The chemical problem at this site is how to cover exposed hydrophobic side chains while satisfying the polar groups among them, including the backbone of a β-strand. Burying greasy surface generally pays, but burying a polar group without a partner has a cost. The target is a CarD-like/TRCF RNAP-interacting domain-containing protein from Spirochaetota, and the binder is a 121-residue nanobody. All structures and binding effects here are computed, and none has been measured.

Target sequence: MISVRYKVGAKVVYPLHGVGIINSIEDKTVLGARRSYYIIKLAISDMTVMIPTDRCDELGLRMIVTNSDVHKALKIITSEMTDMDEDWKTRYQHNFEKIKSGSIFDVAEVVRNLFHRNKVKELSIMEKKLYENAYRLLVDEISYVRDLGKEEVQNLVSERLENSK

Starting nanobody: QLQLVESGGGLVQPGGSLRLSCAASGFAFGKNLLAWVRQPHGKGLEYIATIRYNGDNTWYSDSVKGRFTISRDNAKNTLYLQMNSLKPEDTAMYYCARLDIEPGGAVSYYKGQGTQVTVSS

Numbering runs sequentially along each chain, with no antibody scheme. At the start, binder Val107 and Tyr109, both in CDR3, make backbone-to-backbone hydrogen bonds with target Met50 and Thr48, respectively. Binder Glu102 hydrogen-bonds to target Tyr14 and His17, binder Leu33 and Ile101 rest against target Leu31, and binder Tyr110 meets target Asp46. Each variant is built from and compared with the current lead, initially this design.

Carrying Ile101→Asn and Tyr109→Leu, the modelled complex appears less stable than the current lead. Binder Ile101 had covered target Leu31, and the Tyr109 ring had lain across target Thr48 and Met50. The variant has no reliable binding pose. Lost hydrophobic coverage is a plausible reason, though the two substitutions cannot be separated, and both are dropped.

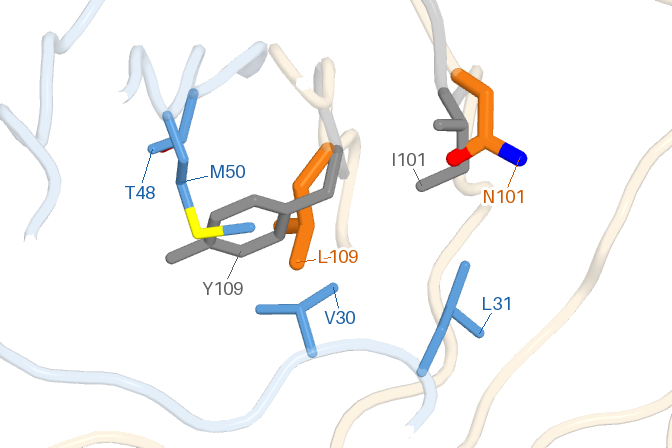
Ile101→Asn and Tyr109→Leu near target Leu31, Thr48 and Met50, with old side chains gray, new ones orange and target residues blue. Only one of the repeated predictions is pictured each time, with dashes for its possible hydrogen bonds; the description keeps to bonds found in a majority of the models.

The predicted binding outcome for Val107→Ile with Tyr109→Glu is a gain. Both backbone hydrogen bonds survive. Valine's side chain had touched only target Met50, whereas isoleucine, one carbon larger, also reaches Val30 and Tyr37. Glu109 gives up the tyrosine's packing. Elsewhere, binder Tyr47 picks up target Lys28 and binder Ser108 meets target Met47, while binder Tyr110 moves from target Asp46 to Met47 and binder Ile101 leaves target Leu31. Better filling around position 107 may be responsible, but it is the pair that succeeds, and this becomes the current lead.

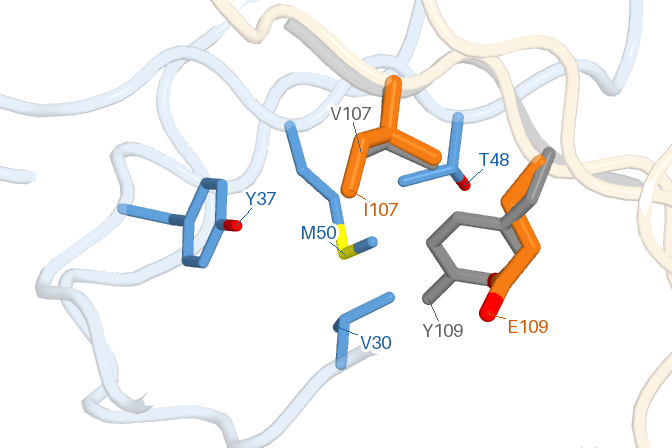
Val107→Ile and Tyr109→Glu beside target Val30, Tyr37, Thr48 and Met50.

The expected effect of Glu102→Phe with Ala106→Ile is that binding gets much weaker. Phenylalanine cannot replace the hydrogen bonds from glutamate to target Tyr14 and His17. Isoleucine also adds branched bulk where alanine only grazed target Tyr14, Met50, Ile51, Pro52 and Leu59. Either could explain why no convincing pose emerges, and neither is kept.

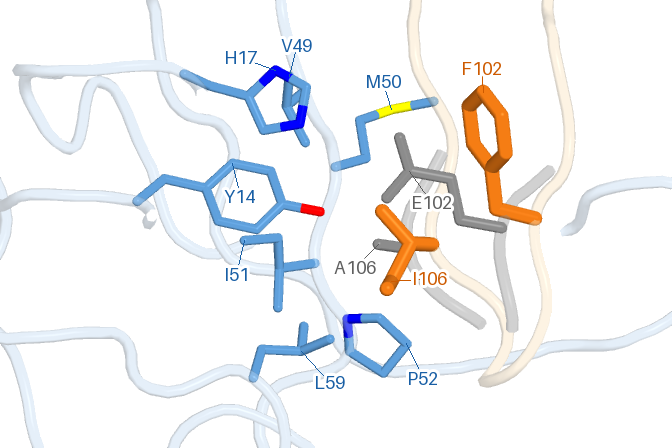
Glu102→Phe and Ala106→Ile with target Tyr14, His17, Ile51 and Leu59.

With Leu34→Met and Arg52→Tyr, the computed complex appears about as stable as the current lead. Binder position 34 has no lasting target contact in either form. Tyr52 settles against target Leu31, which arginine only brushed, and binder Ile101 regains that leucine too. The added contact brings no clear benefit, so the lead stands.

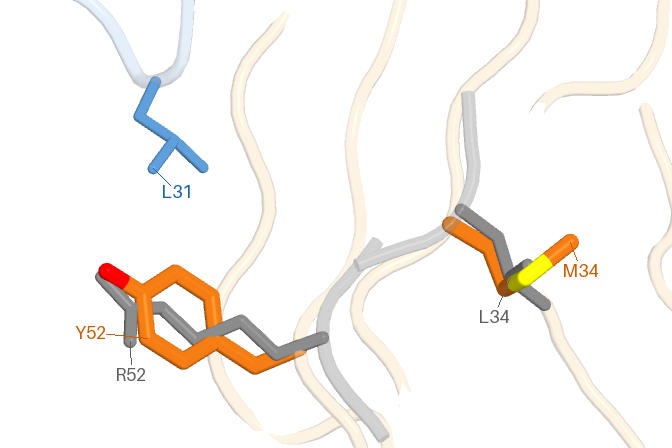
Leu34→Met and Arg52→Tyr shown with target Leu31.

For Gly105→Leu with Glu109→Lys, the predicted result is a large loss. Binder Gly105 lies close to target Arg35, Tyr37, Met50 and Pro52, where a leucine may not fit. Position 109 had bonded to target Thr48 through its backbone, which lysine could do in principle, although the charge reversal may carry its own cost. The variant cannot be placed with confidence and is set aside.

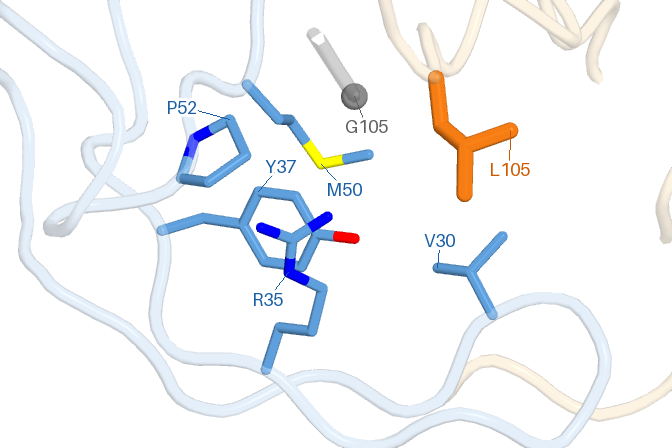
Gly105→Leu laid onto the earlier design's pose, near target Arg35, Tyr37, Met50 and Pro52.

Leu33→Ile with Pro103→Arg is expected to make binding stronger. Binder residue 33 touches target Leu31 before and after. Proline at 103 had hardly reached target Leu59, but arginine lies against it and hydrogen-bonds to the backbone of target Glu58. That suits a side chain with a hydrocarbon stem and a hydrogen-donating tip, though its contribution is not isolated here. Binder Ile101 returns to target Leu31, while binder Tyr47 and Ser108 let go of target Lys28 and Met47, respectively. Both substitutions join the current lead.

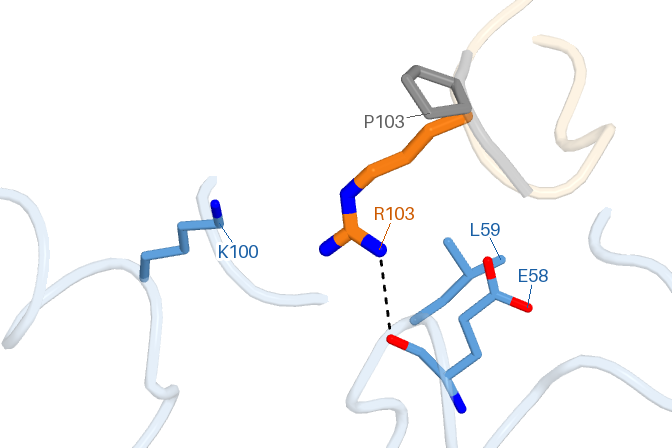
Pro103→Arg beside target Glu58, Leu59 and Lys100.

Carrying Ala28→Thr, Tyr53→Pro and Glu109→Tyr, the modelled complex looks about as stable as the current lead. Binder positions 28 and 53 make no steady contact before or after. The restored Tyr109 keeps the backbone bond and again covers target Thr48 and Met50. Binder Tyr47 regains target Lys28, but binder Ile107 loses target Tyr37. This suggests that a ring at 109 is optional, and the lead is unchanged.

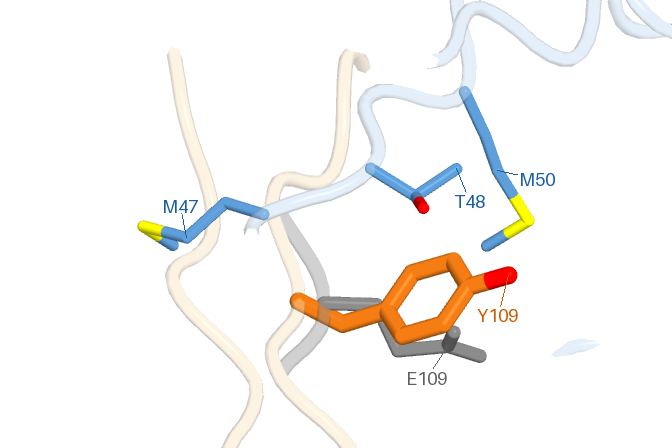
Glu109→Tyr with target Met47, Thr48 and Met50.

The computed outcome for Ile101→Leu, Ile107→Met and Ser108→Gly is a large loss. In the lead, binder Ile101 touches target Leu31, Ile107 fits against target Val30, Tyr37 and Met50, and Ser108 sits between the two backbone-bonded residues. Replacing a β-branched residue and putting glycine next door could loosen this strand pairing. There is no trustworthy pose to check that against, and all three are discarded.

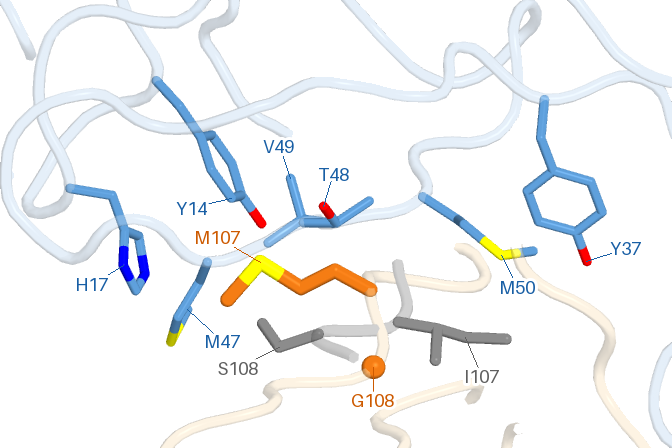
Ile107→Met and Ser108→Gly near target His17, Tyr37, Thr48 and Met50.

The predicted effect of Arg98→Trp with Arg103→Lys is that binding gets weaker. Tryptophan leans on target Met47, which Arg98 scarcely reached, but Lys103 loses the bond to target Glu58 and most of the contact with Leu59. Binder Glu102, Ala106 and Glu109 gain some packing, while binder Tyr47 loses target Met50 and binder Trp59 loses target Thr29. A reasonable inference is that positive charge alone cannot replace arginine's reach and geometry at 103. The lead keeps both arginines.

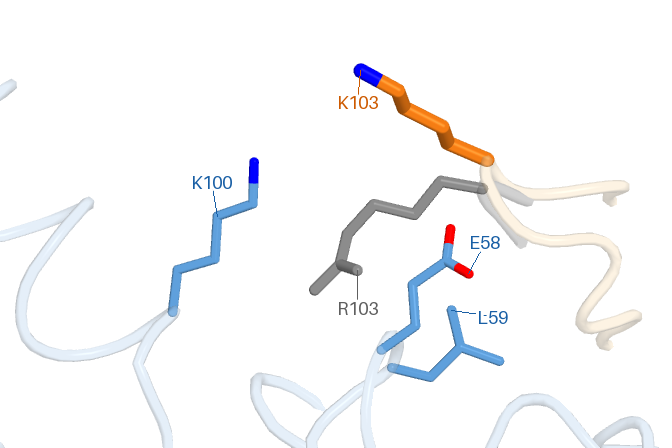
Arg103→Lys beside target Glu58, Leu59 and Lys100.

With Gly104→Glu, Ala106→Asp and Glu109→Asn, the modelled complex appears far less stable than the current lead. The small residues at 104 and 106 had skimmed the surface around target Pro52 and Leu59, and 109 had paired with target Thr48. No dependable pose remains. Aspartate would face largely hydrophobic surroundings, and glutamate would approach target Glu58, so desolvation and repulsion are both candidate causes. None of the three is retained.

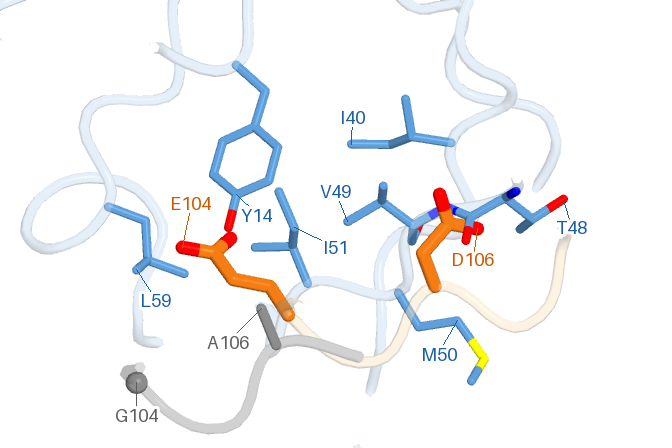
Gly104→Glu and Ala106→Asp laid onto the earlier design's pose, near target Tyr14, Met50, Ile51 and Leu59.

The predicted outcome for Arg52→Lys with Tyr110→Asp is a heavy loss. Binder residue 52 loses its faint touch on target Leu31, and Asp110 hardly reaches target Met47, which tyrosine had covered. The pose shifts, and binder Arg103 comes off target Leu59. A short carboxylate is probably a poor partner for methionine, especially with target Asp46 next door, although the change at 52 may contribute. The lead stays.

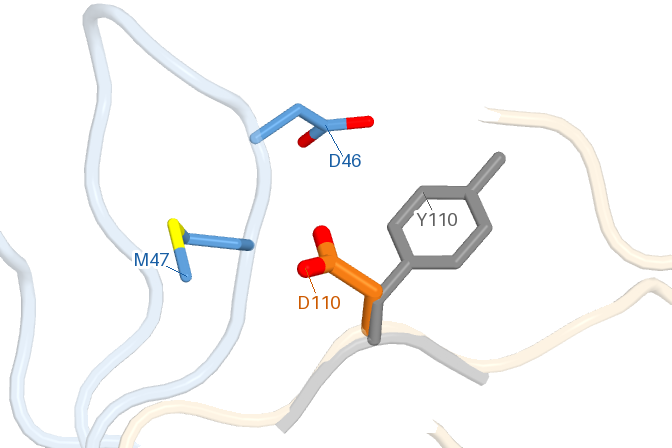
Tyr110→Asp next to target Asp46 and Met47.

Trp59→Ser, Gly104→Arg and Ala106→His together are expected to make binding much weaker. Binder Trp59 had spread over target Thr29 and Gly32, an area serine is too small to cover. The other two substitutions put large side chains where CDR3 already runs close to target Pro52 and Leu59. Lost coverage, crowding or both may account for the lack of a credible pose, and the variant is dropped.

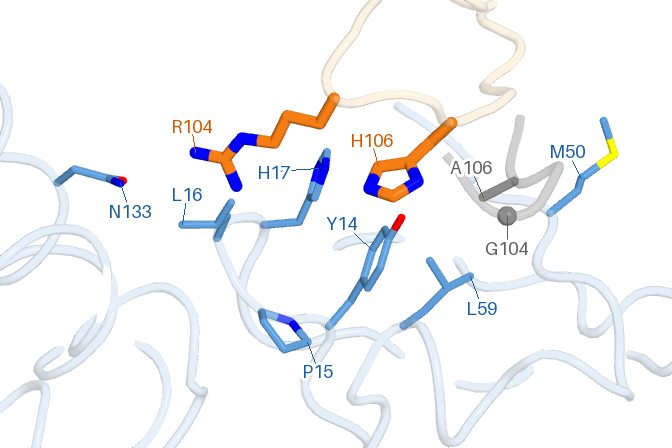
Gly104→Arg and Ala106→His laid onto the earlier design's pose, near target Tyr14, His17, Met50 and Leu59.

Carrying Gly104→Asn and Ile107→Arg, the computed complex appears far less stable than the current lead. Arginine would bring a charge into the hydrophobic patch of target Val30, Tyr37 and Met50 that isoleucine had occupied. Asparagine may also restrict a turn that glycine makes easily. Both ideas remain inferences, since the variant finds no well-defined pose, and neither substitution goes forward.

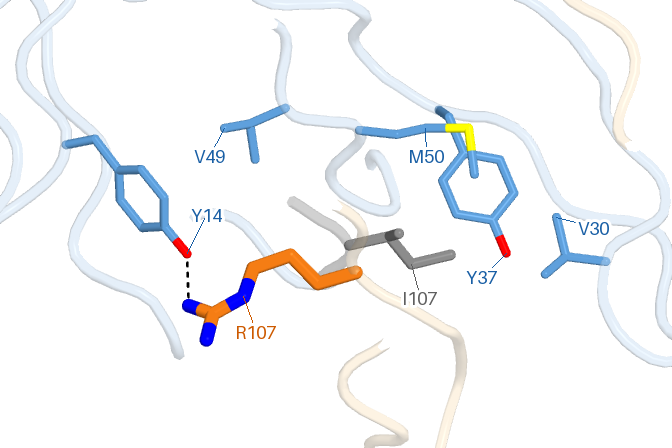
Ile107→Arg among target Tyr14, Val30, Tyr37 and Met50.

For Thr50→Trp, Trp59→Asp and Glu109→Tyr, the predicted outcome is a loss. Binder Trp50 extends threonine's contact with target Leu31 to Thr29 and Val30. Binder Asp59 trades the ring's packing on target Thr29 and Gly32 for a hydrogen bond to the Gly32 backbone, and binder Tyr47 loses target Val30. Tyr109 again covers target Thr48 and Met50. Because it appeared earlier in a neutral variant, suspicion falls more on positions 50 and 59. The lead is retained.

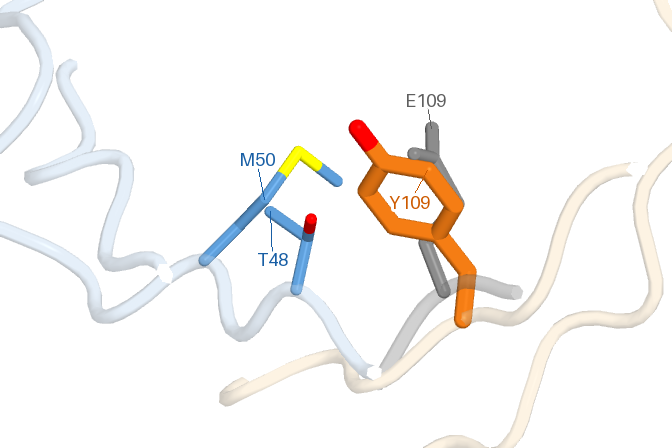
Glu109→Tyr against target Thr48 and Met50.

The expected effect of Gly105→Tyr with Ile107→Val is that binding gets much weaker. No reliable pose is found. Valine at 107 supported one in the starting design, though it lacked isoleucine's reach to target Val30 and Tyr37. The likelier problem is therefore a ring forced into glycine's place by target Arg35 and Pro52, consistent with the earlier leucine variant at 105. Neither substitution is kept.

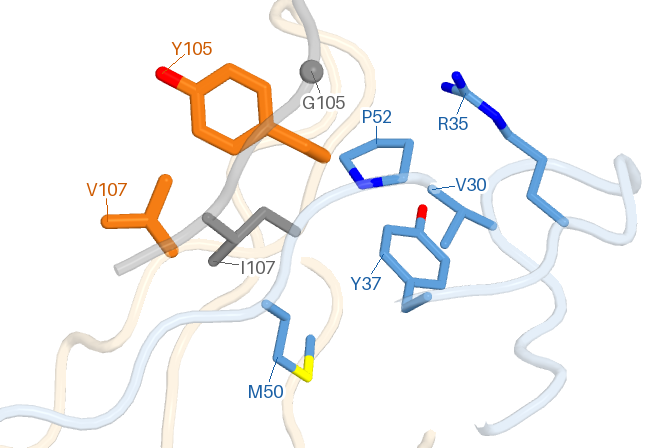
Gly105→Tyr and Ile107→Val with target Val30, Arg35, Tyr37, Met50 and Pro52.

With Gly104→Met and Ala106→Val, the modelled complex appears less stable than the current lead. Both positions turn glancing contacts into real packing, Met104 against target Arg55, Glu58 and Leu59, and Val106 against target Ile51 and Leu59. However, binder Arg103 loses both its bond to target Glu58 and its hold on Leu59. The larger residues seem to displace something more useful than they supply, so the lead stands.

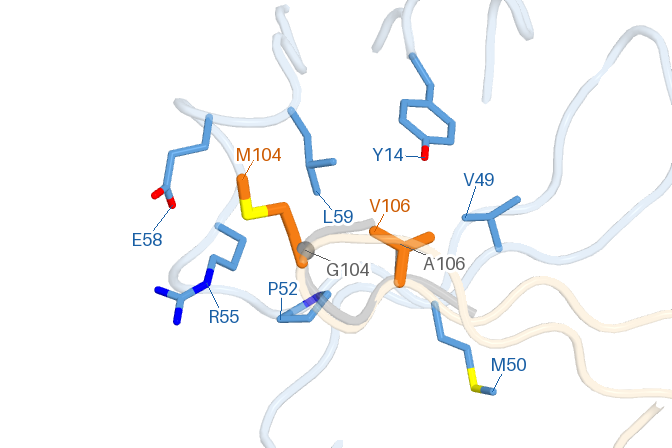
Gly104→Met and Ala106→Val near target Pro52, Arg55, Glu58 and Leu59.

The predicted binding outcome for Asn32→Ser, Thr50→His and Tyr53→Pro is a gain. Binder positions 32 and 53 have no persistent target contact in either form, and His50 touches target Leu31 as threonine did. The differences appear elsewhere, as binder Leu99 and Ile107 close in on target Leu31 and binder Tyr47 regains target Lys28. The substitutions may reshape the surface around that leucine, but the contacts do not reveal which one matters. All three are carried forward.

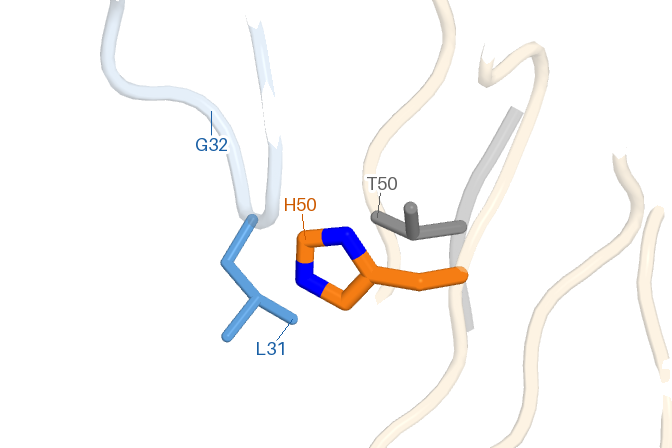
Thr50→His beside target Leu31 and Gly32.

That variant is the best overall, combining Asn32→Ser, Leu33→Ile, Thr50→His, Tyr53→Pro, Pro103→Arg, Val107→Ile and Tyr109→Glu. It is predicted to bind far better than the starting design, with moderate confidence in the modelled interface.

Final nanobody: QLQLVESGGGLVQPGGSLRLSCAASGFAFGKSILAWVRQPHGKGLEYIAHIRPNGDNTWYSDSVKGRFTISRDNAKNTLYLQMNSLKPEDTAMYYCARLDIERGGAISEYKGQGTQVTVSS

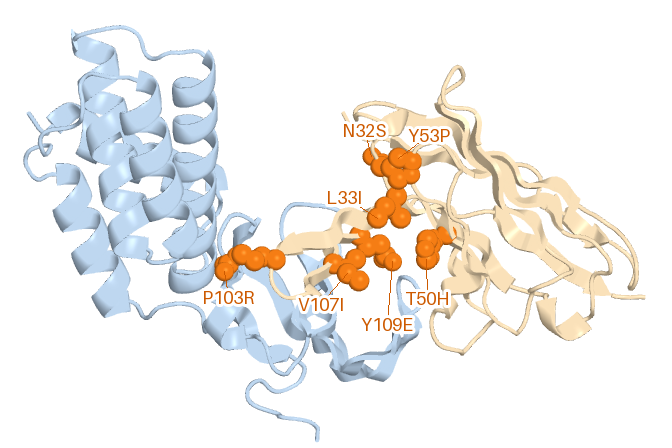
The whole final complex, with the target pale blue, the binder pale orange and the side chains that differ from the start as orange spheres.

The predictions favor a binder that pairs with the target's strand and surrounds its Leu31. Binder positions 107 and 109 supply the backbone bonds to target Met50 and Thr48. Isoleucine suits 107, while 109 appears to accept either glutamate or tyrosine. Binder Ile33, His50, Leu99, Ile101 and Ile107 form a mostly hydrophobic cup for target Leu31, and aromatic rings at binder 47, 59 and 110 cover the flanking surface. The favored polar partners are Glu102, for target Tyr14 and His17, and Arg103, for the target Glu58 backbone, despite the like charge of target Lys100 nearby.

Since the substitutions came in groups, the warnings are inferences. The predictions favor keeping binder Gly104, Gly105 and Ala106 small, as every variant that enlarged any of them fared worse. They also argue against charge at 106 or 107, glycine at 108, and short polar replacements for the rings at 59 and 110. Extra packing seems worth having only when it leaves the existing hydrogen bonds and hydrophobic fit intact.